User: The target is a DUF1641 domain-containing protein from Bacillales.

Target sequence: MSIVELINNINKKVEELDLVTARKLIEENIEPLKENRTKLKKNARELFEFITQAMDSGYKSPTKQELFIISAINSQATKFDLRGLKQTIKGNEHLLLNKVAREFLNSDAKVLLEGMGAITKE

Starting binder: MNLIERLYKIFENVAKKYGKPPEEEGRKGVMSYLYQGSDFDWDLSDEMKKEAIKDIAELLKSN

A model of the two together, with the target as the first chain:
């Protein structure tokens, strides 16, 4: 895909409210887009800046399975199910280092995970 | 305000209107929309989702 086609596709997807597709295109083509960011329309360029900032922070887009795990953590935290919570985070510590995935944590989960030392206070 | 900040405001305002914590639901709404799309798993009624999508459509037109 040429850079011109790429930029046109991203601009179109943002106009169509398909920000997931626009994000994926940005993530897959971050370096050529850095070189051509002024060719993105305003809204697409602002999405690009957000996505690049997240990626520069070591962000990795969570899978649907990983988001499901976050949902379980949220439910367990709200129920104060500490045993279940400890079981769920076992083997998923890498997920708790992902800044994008942590944006899906509810306040109950953030409080408990911080208290357990599983995440740091931001 | 840039696009992302305006998206946060949209989801916060919808959450506030329906008696949900604005900051928490704003974060969840924006992240769900960016990473799951319009069929996002934000804990909202269909009515709340429609309202958020309408406001987003207006945001993207008003550039």
């Amino acid at each position: 895909m040429s850079i011109v086609e790429l930029i046109n596709n991203i601009n179109k997807k943002v106009e169509e409210l398909d920000l997931v597709t626009a994000r994926k295109l940005i993530e897959e083509n971050i370096e050529p887009l850095k070189e051509n960011r002024t060719k993105l329309k305003k809204n697409a360029r602002e999405l690009f800046e957000f996505i690049t900032q997240a990626m520069d922070s070591g962000y990795k887009s969570p899978t649907k399975q990983e988001l499901f795990i976050i949902s379980a953590i949220n439910s367990q935290a709200t129920k104060f199910d500490l045993r279940g919570l400890k079981q769920t985070i076992k083997g998923n510590e890498h997920l708790l280092l992902n800044k994008v995935a942590r944006e899906f944590l509810n306040s109950d989960a953030k409080v408990l995970l911080e208290g357990m030392g599983a995440i740091t206070k931001e | 305000m840039n696009l992302i900040e305006r998206l946060y405001k949209i989801f916060e305002n919808v959450a506030k209107k329906y008696g949900k914590p604005p900051e928490e639901e704003g974060r969840k709404g924006v992240m769900s929309y960016l990473y799951q799309g319009s069929d996002f798993d934000w804990d909202l009624s269909d009515e709340m989702k429609k309202e958020a999508i309408k406001d987003i459509a207006e945001l993207l037109k008003s550039n």

Advisor: All structures and binding effects discussed here are predicted by computation, not measured in a laboratory.

User: In the binder, L3 touches target N43 and E46, Y35 touches target R23, S61 and V100, and G37 grazes target V20. What does L3→R + Y35→F + G37→M do?

Advisor: This variant scores far below the starting design, which remains our reference. No reliable bound arrangement emerges, and the loss cannot be assigned to any one mutation.

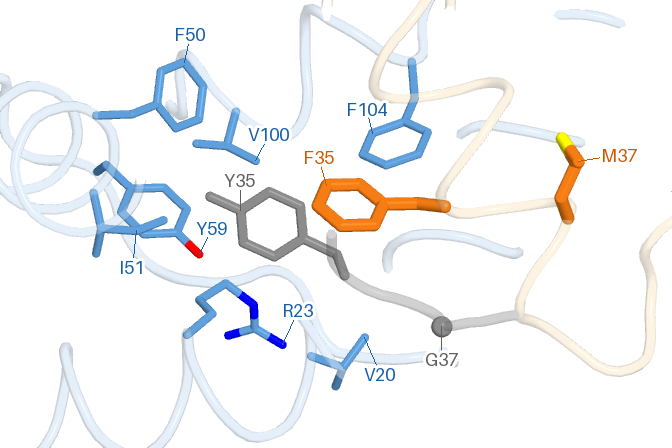
Y35→F + G37→M is overlaid on the reference pose near target V20, R23 and V100, with old side chains gray, new ones orange and target residues blue. Only one of the repeated predictions is pictured each time, with dashes for its possible hydrogen bonds; a bond that most other predictions lack is treated as absent in the text.

User: Binder L34 rests against target L19 and F50, and its backbone hydrogen-bonds to target R23. What about L34→F?

Advisor: Predicted binding is about the same, so leucine stays. The ring keeps target F50 and trades L19 for L47, suggesting that this hydrophobic patch accepts a larger side chain without rewarding it.

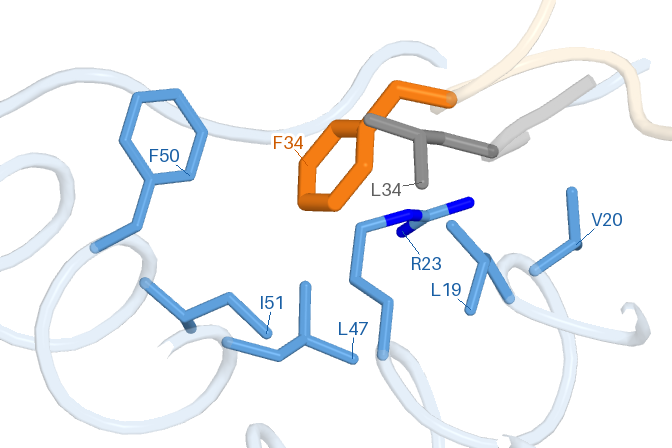
L34→F is shown among target L19, L47 and F50.

User: And N63→L, at the binder's end, where asparagine only brushes target K42 and N43?

Advisor: It scores about level with the reference and is not kept. The binder shifts, and leucine meets target E15 and L17. Contacts are both gained and lost elsewhere, and may cancel out.

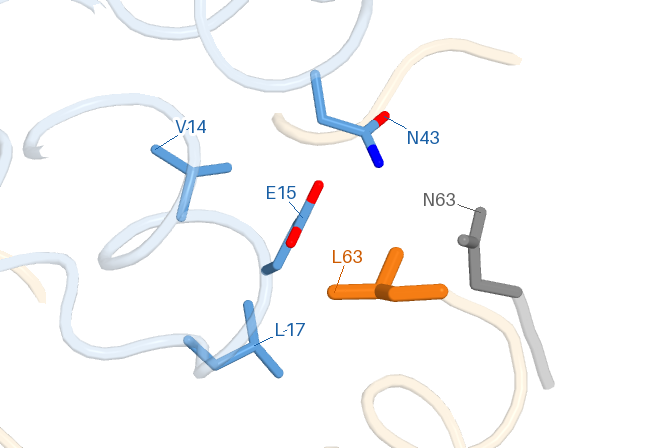
N63→L appears near target E15 and L17, with the old binder overlaid on the new pose.

User: Binder M31 contacts target F50, E103 and F104, S32 grazes target F104, and W42 has no lasting contact. How does M31→T + S32→A + W42→E fare?

Advisor: Expected binding hardly changes, and the reference stands. Threonine keeps target E103 and F104 but loses F50, alanine settles against target F104, and glutamate skims target S71 and N74. Individual gains and losses could be masking each other.

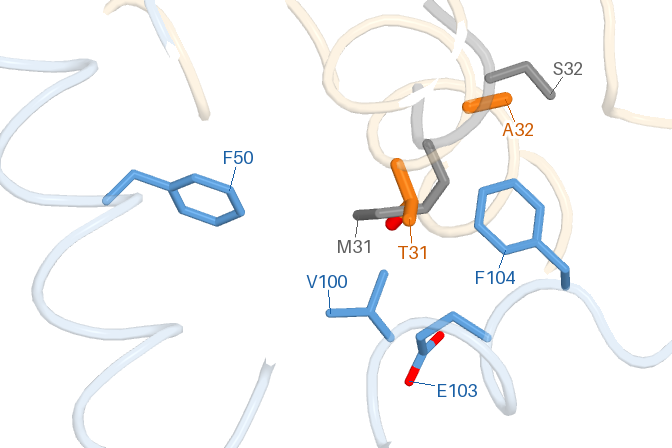
M31→T + S32→A is drawn with target F50, E103 and F104.

User: What if Y35→I replaces the binder tyrosine lying against target R23, S61 and V100?

Advisor: The variant is predicted to bind worse. Isoleucine touches target S61, P62, L67 and F104 but gives up R23 and V100. A short, branched side chain probably cannot span the site as tyrosine does.

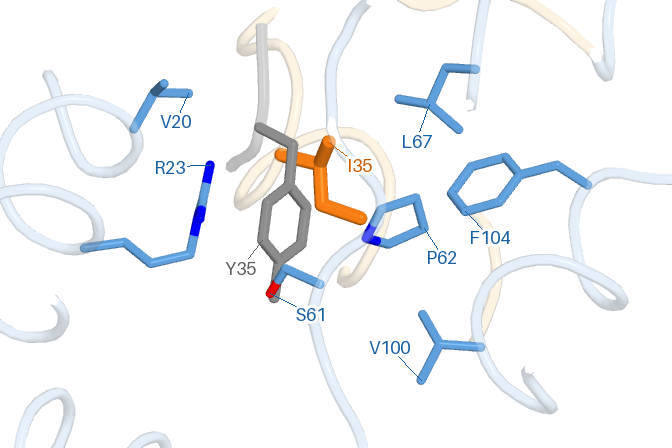
Y35→I is shown with target R23, S61, P62, L67 and V100.

User: How about L34→K, where the binder's leucine meets target L19 and F50?

Advisor: This is expected to be a far weaker binder, and it has no dependable pose. Since phenylalanine is tolerated here, the likely problem is burying a charge in a hydrophobic patch.

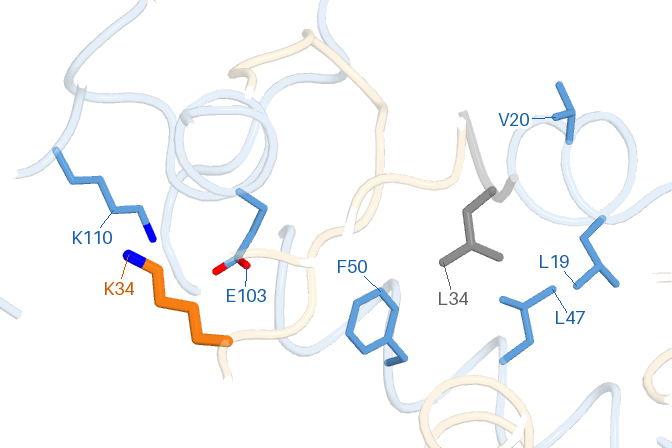
L34→K is overlaid on the reference pose beside target L19, L47 and F50.

User: Binder S32 grazes target F104, Q36 touches target L67, and W42 has no regular partner. What comes of S32→A + Q36→L + W42→E?

Advisor: It scores above the reference and takes its place. Alanine contacts target F104, leucine lies against target P62, L67 and F104, and glutamate makes no stable contact. A less polar face on the binder's second helix plausibly suits this nonpolar surface, though no mutation is tested alone.

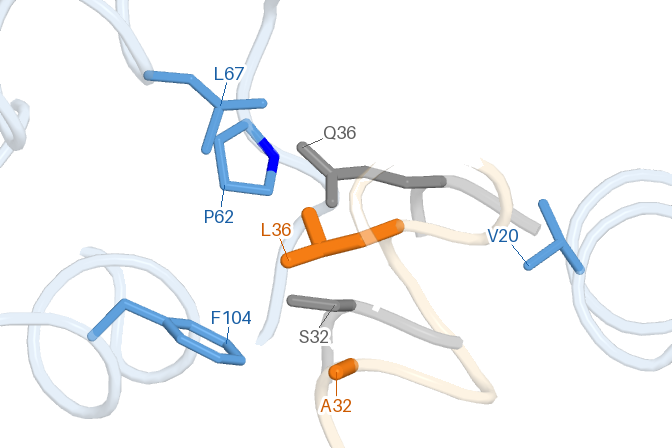
S32→A + Q36→L appears with target P62, L67 and F104.

User: In this new reference, binder K28 leans on target E103. What does K28→Q do?

Advisor: A weaker binder is expected. Glutamine hydrogen-bonds to the backbone of target F104 and touches target N106, while binder A32 loses its contact with target F104. Removing a positive charge beside the acidic target E103 may cost more than the new bond returns.

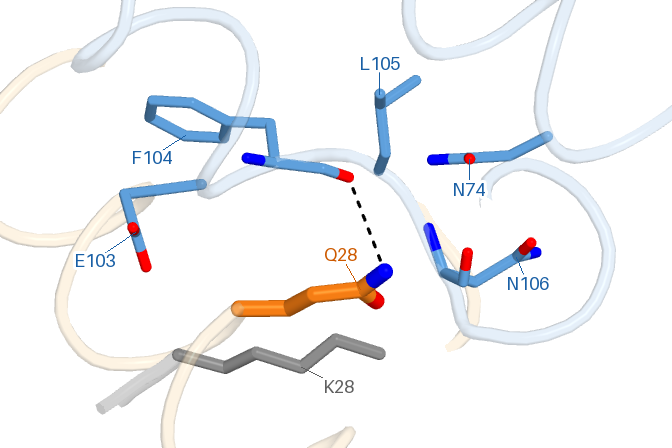
K28→Q is drawn beside target E103, F104 and N106.

User: Binder R27 forms a salt bridge with target E103 but also lies near the positive target K110. What about R27→Y?

Advisor: It scores below the reference. Tyrosine rests on target E103, and binder K28 and M31 lose contact with that residue. The salt bridge seems to be worth more than relief from the nearby like charge.

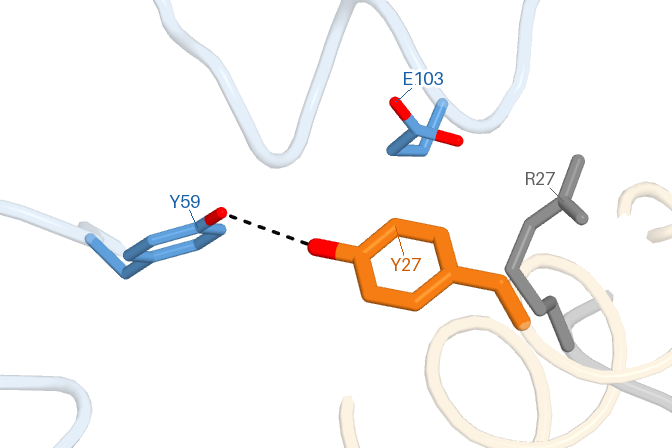
R27→Y is shown with target Y59 and E103.

User: Binder Y33 touches target L19 and hydrogen-bonds to the backbone of target L17. How does Y33→L compare?

Advisor: It is predicted to bind better and becomes the reference. Leucine keeps target L19 without the hydrogen bond, and I56 and A57 in the binder's third helix now reach target L17. The smaller side chain may let that helix approach more closely.

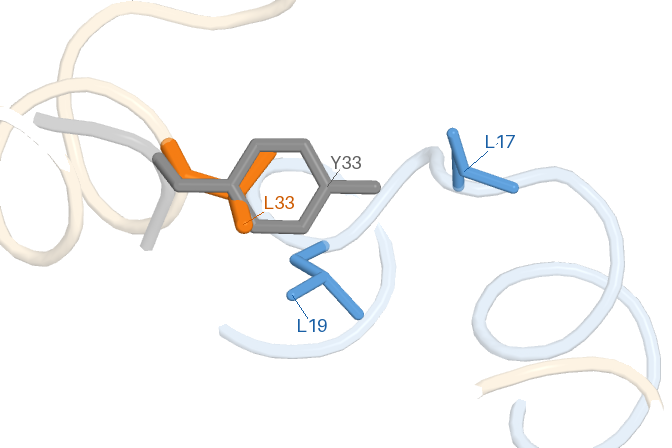
Y33→L appears beside target L17 and L19.

User: Binder I4 contacts target F50, I53 contacts target L17, and the S62 backbone hydrogen-bonds to target N43. What happens with I4→S + I53→W + S62→Y?

Advisor: The variant scores far below the reference and cannot be placed reliably. Lost hydrophobic contact at position 4 or crowding by the new rings could be responsible, but these effects are not separated.

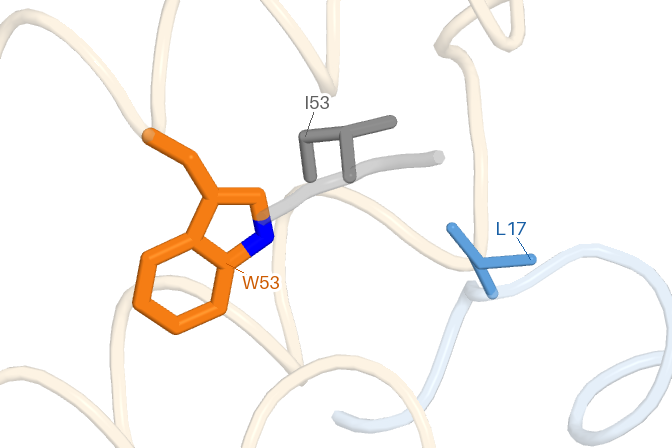
I53→W is overlaid on the reference pose next to target L17.

User: What about M31→T alone, with the binder's methionine now touching target E103 and F104?

Advisor: This is expected to be a stronger binder, and it is the new reference. Threonine keeps both contacts and adds target V100, while binder Y35 gains target Y59 and a backbone hydrogen bond to target S61. A compact residue may seat the helix better. The earlier combination containing it shows no gain, so the benefit seems to depend on the surrounding sequence.

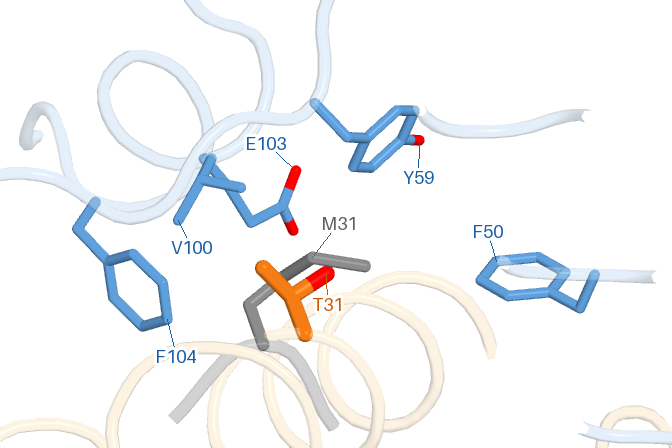
M31→T is drawn with target V100, E103 and F104.

User: Binder R27 pairs with target E103, L33 touches target L19, and Y35 contacts target R23, Y59, S61 and V100. How does R27→Y + L33→Y + Y35→F do?

Advisor: It is predicted to bind far worse, with no trustworthy pose. Tyrosine is the poorer choice at both 27 and 33 in the single comparisons, so the drop need not come from removing the hydroxyl at 35.

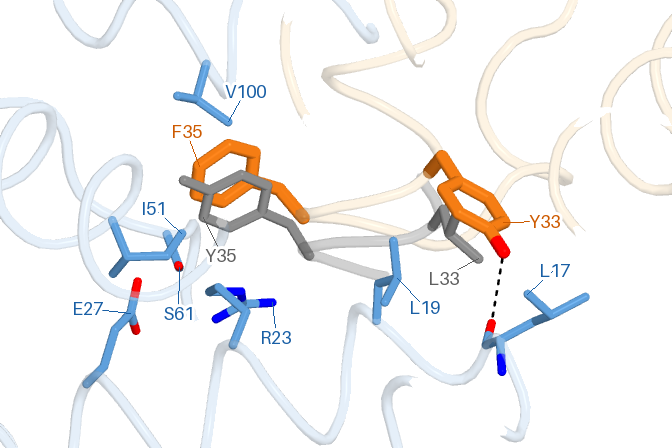
L33→Y + Y35→F is shown near target L19, R23, S61 and V100.

User: And L59→F, where the binder's third helix just skims target N43?

Advisor: That scores below the reference. Phenylalanine also only skims target N43, so its own contacts do not explain the result, although neighboring binder L60 loses target L19.

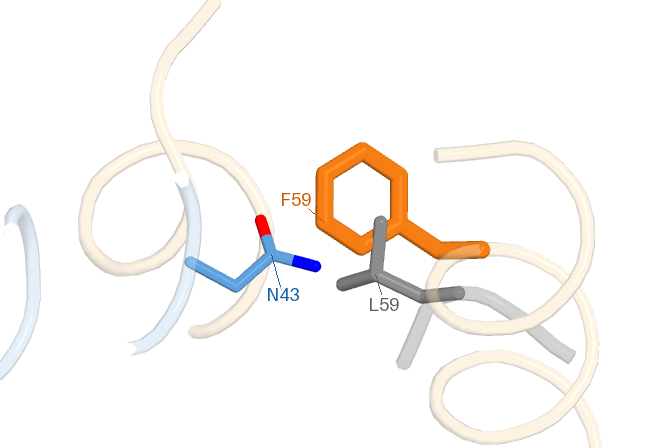
L59→F appears beside target N43.

User: Binder L3 touches target N43 and E46, L34 touches target L19 and F50, and F40 brushes target F104. What does L3→Y + L34→I + F40→L give?

Advisor: The result is expected to be a weaker binder. Tyrosine adds target V14, isoleucine adds packing against target R23 and L47, and position 40 loses its faint contact. More contact does not ensure better predicted binding, and the cause here is unclear.

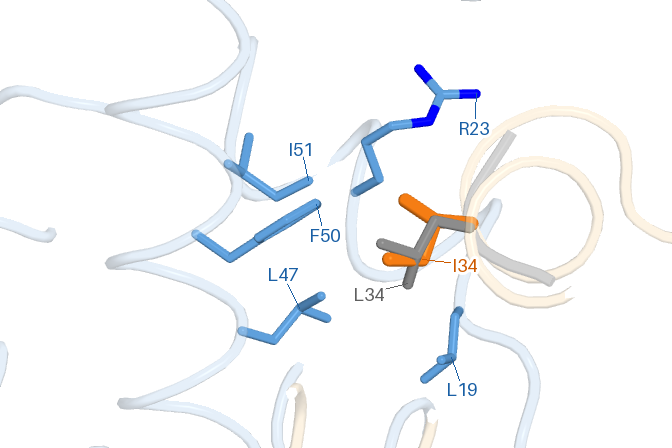
L34→I is drawn among target L19, R23, L47 and F50.

User: What if R27→V replaces the binder arginine that bridges to target E103?

Advisor: It scores far below the reference. Valine touches target F104 instead, and binder K28 and T31 also lose target E103. As with tyrosine here, this suggests that the charge pair helps position the second helix.

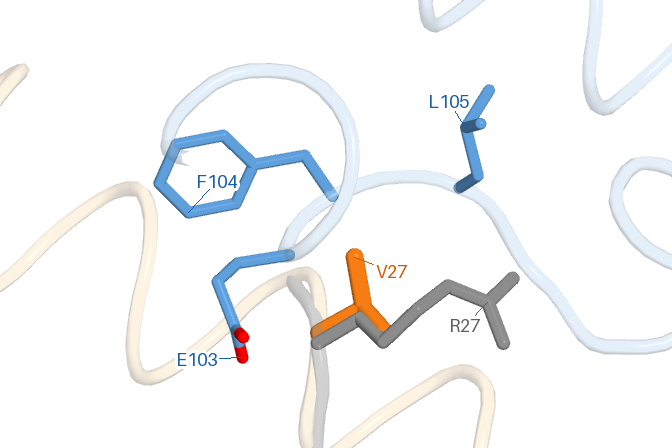
R27→V appears near target E103 and F104, with the old binder overlaid on the new pose.

User: Binder N2 touches target E46, Y35 sits among target R23, Y59, S61 and V100, and F40 grazes target F104. What about N2→H + Y35→E + F40→R?

Advisor: The variant is predicted to bind far worse, and no convincing complex forms. Exchanging the ring at 35 for a charge is a plausible cause, though the other mutations may contribute.

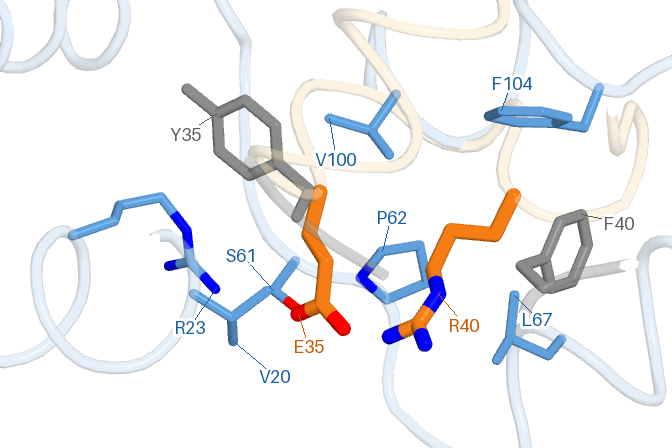
Y35→E + F40→R is overlaid on the reference pose near target R23, S61, V100 and F104.

User: Binder L33 rests on target L19, while F40 and I53 lightly touch target F104 and L17, respectively. How does L33→Y + F40→V + I53→D fare?

Advisor: A far weaker binder is expected. Tyrosine still meets target L19, but valine and aspartate make no lasting contact. Undoing the gain at 33 may combine with disturbance of the binder's own hydrophobic packing.

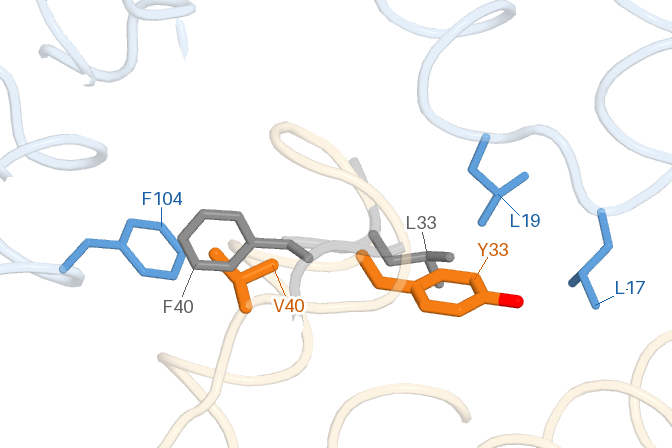
L33→Y + F40→V is shown with target L17, L19 and F104.

User: What does Y35→G do, given the binder tyrosine's contacts with target R23, Y59, S61 and V100?

Advisor: It scores far below the reference. The binder shifts, glycine only grazes target V20, R23, G117 and A118, and the salt bridge to target E103 disappears. Glycine probably removes an anchor and may also loosen the helix.

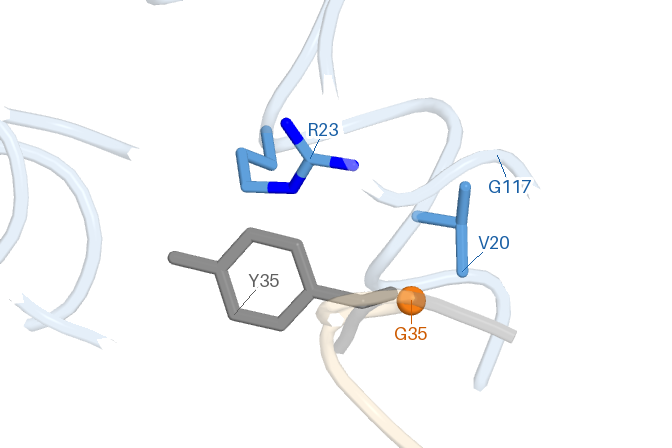
Y35→G appears near target V20, R23 and G117, with the old binder overlaid on the new pose.

User: Which design comes out best, and what does this target want from a binder?

Advisor: The best carries M31→T + S32→A + Y33→L + Q36→L + W42→E and is predicted to bind far better than the start, with a confidently modelled interface.

Final binder: MNLIERLYKIFENVAKKYGKPPEEEGRKGVTALLYLGSDFDEDLSDEMKKEAIKDIAELLKSN

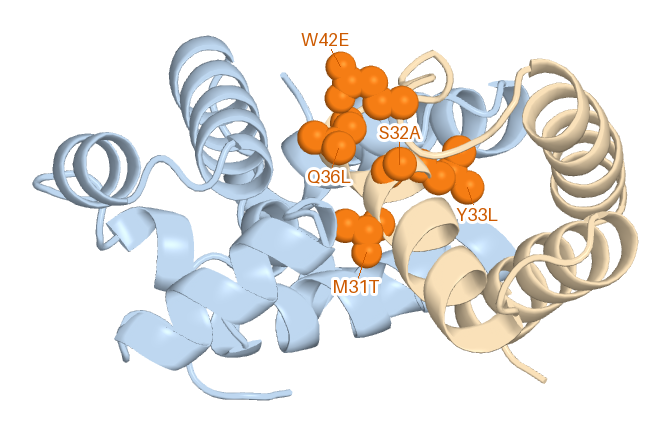
The whole final complex shows the target in pale blue, the binder in pale orange and side chains that differ from the start as orange spheres.

The predictions favor an interface centered on the binder's second helix. At one end, they favor positive residues, R27 and K28, beside target E103. Next come compact side chains: T31 against target V100 and F104, and A32 against target F104. Hydrophobic L33 and L34 cover target L19, with L34 also reaching target F50. Binder Y35 spans target R23, Y59, S61 and V100, and binder L36 meets target P62 and F104. The evidence for A32 and L36 is shared with E42, which lies outside the interface.

The flanking helices add nonpolar contacts, including binder I4 on target F50 and binder I56 and L60 on target L17, though their separate contributions are untested.

The predictions disfavor removing the positive charge at binder position 27 or 28, returning tyrosine to 33, placing lysine at 34, shrinking Y35, or putting phenylalanine at 59. They reward fit over bulk: at both 31 and 33, the smaller side chain is predicted to bind better in the final design's lineage.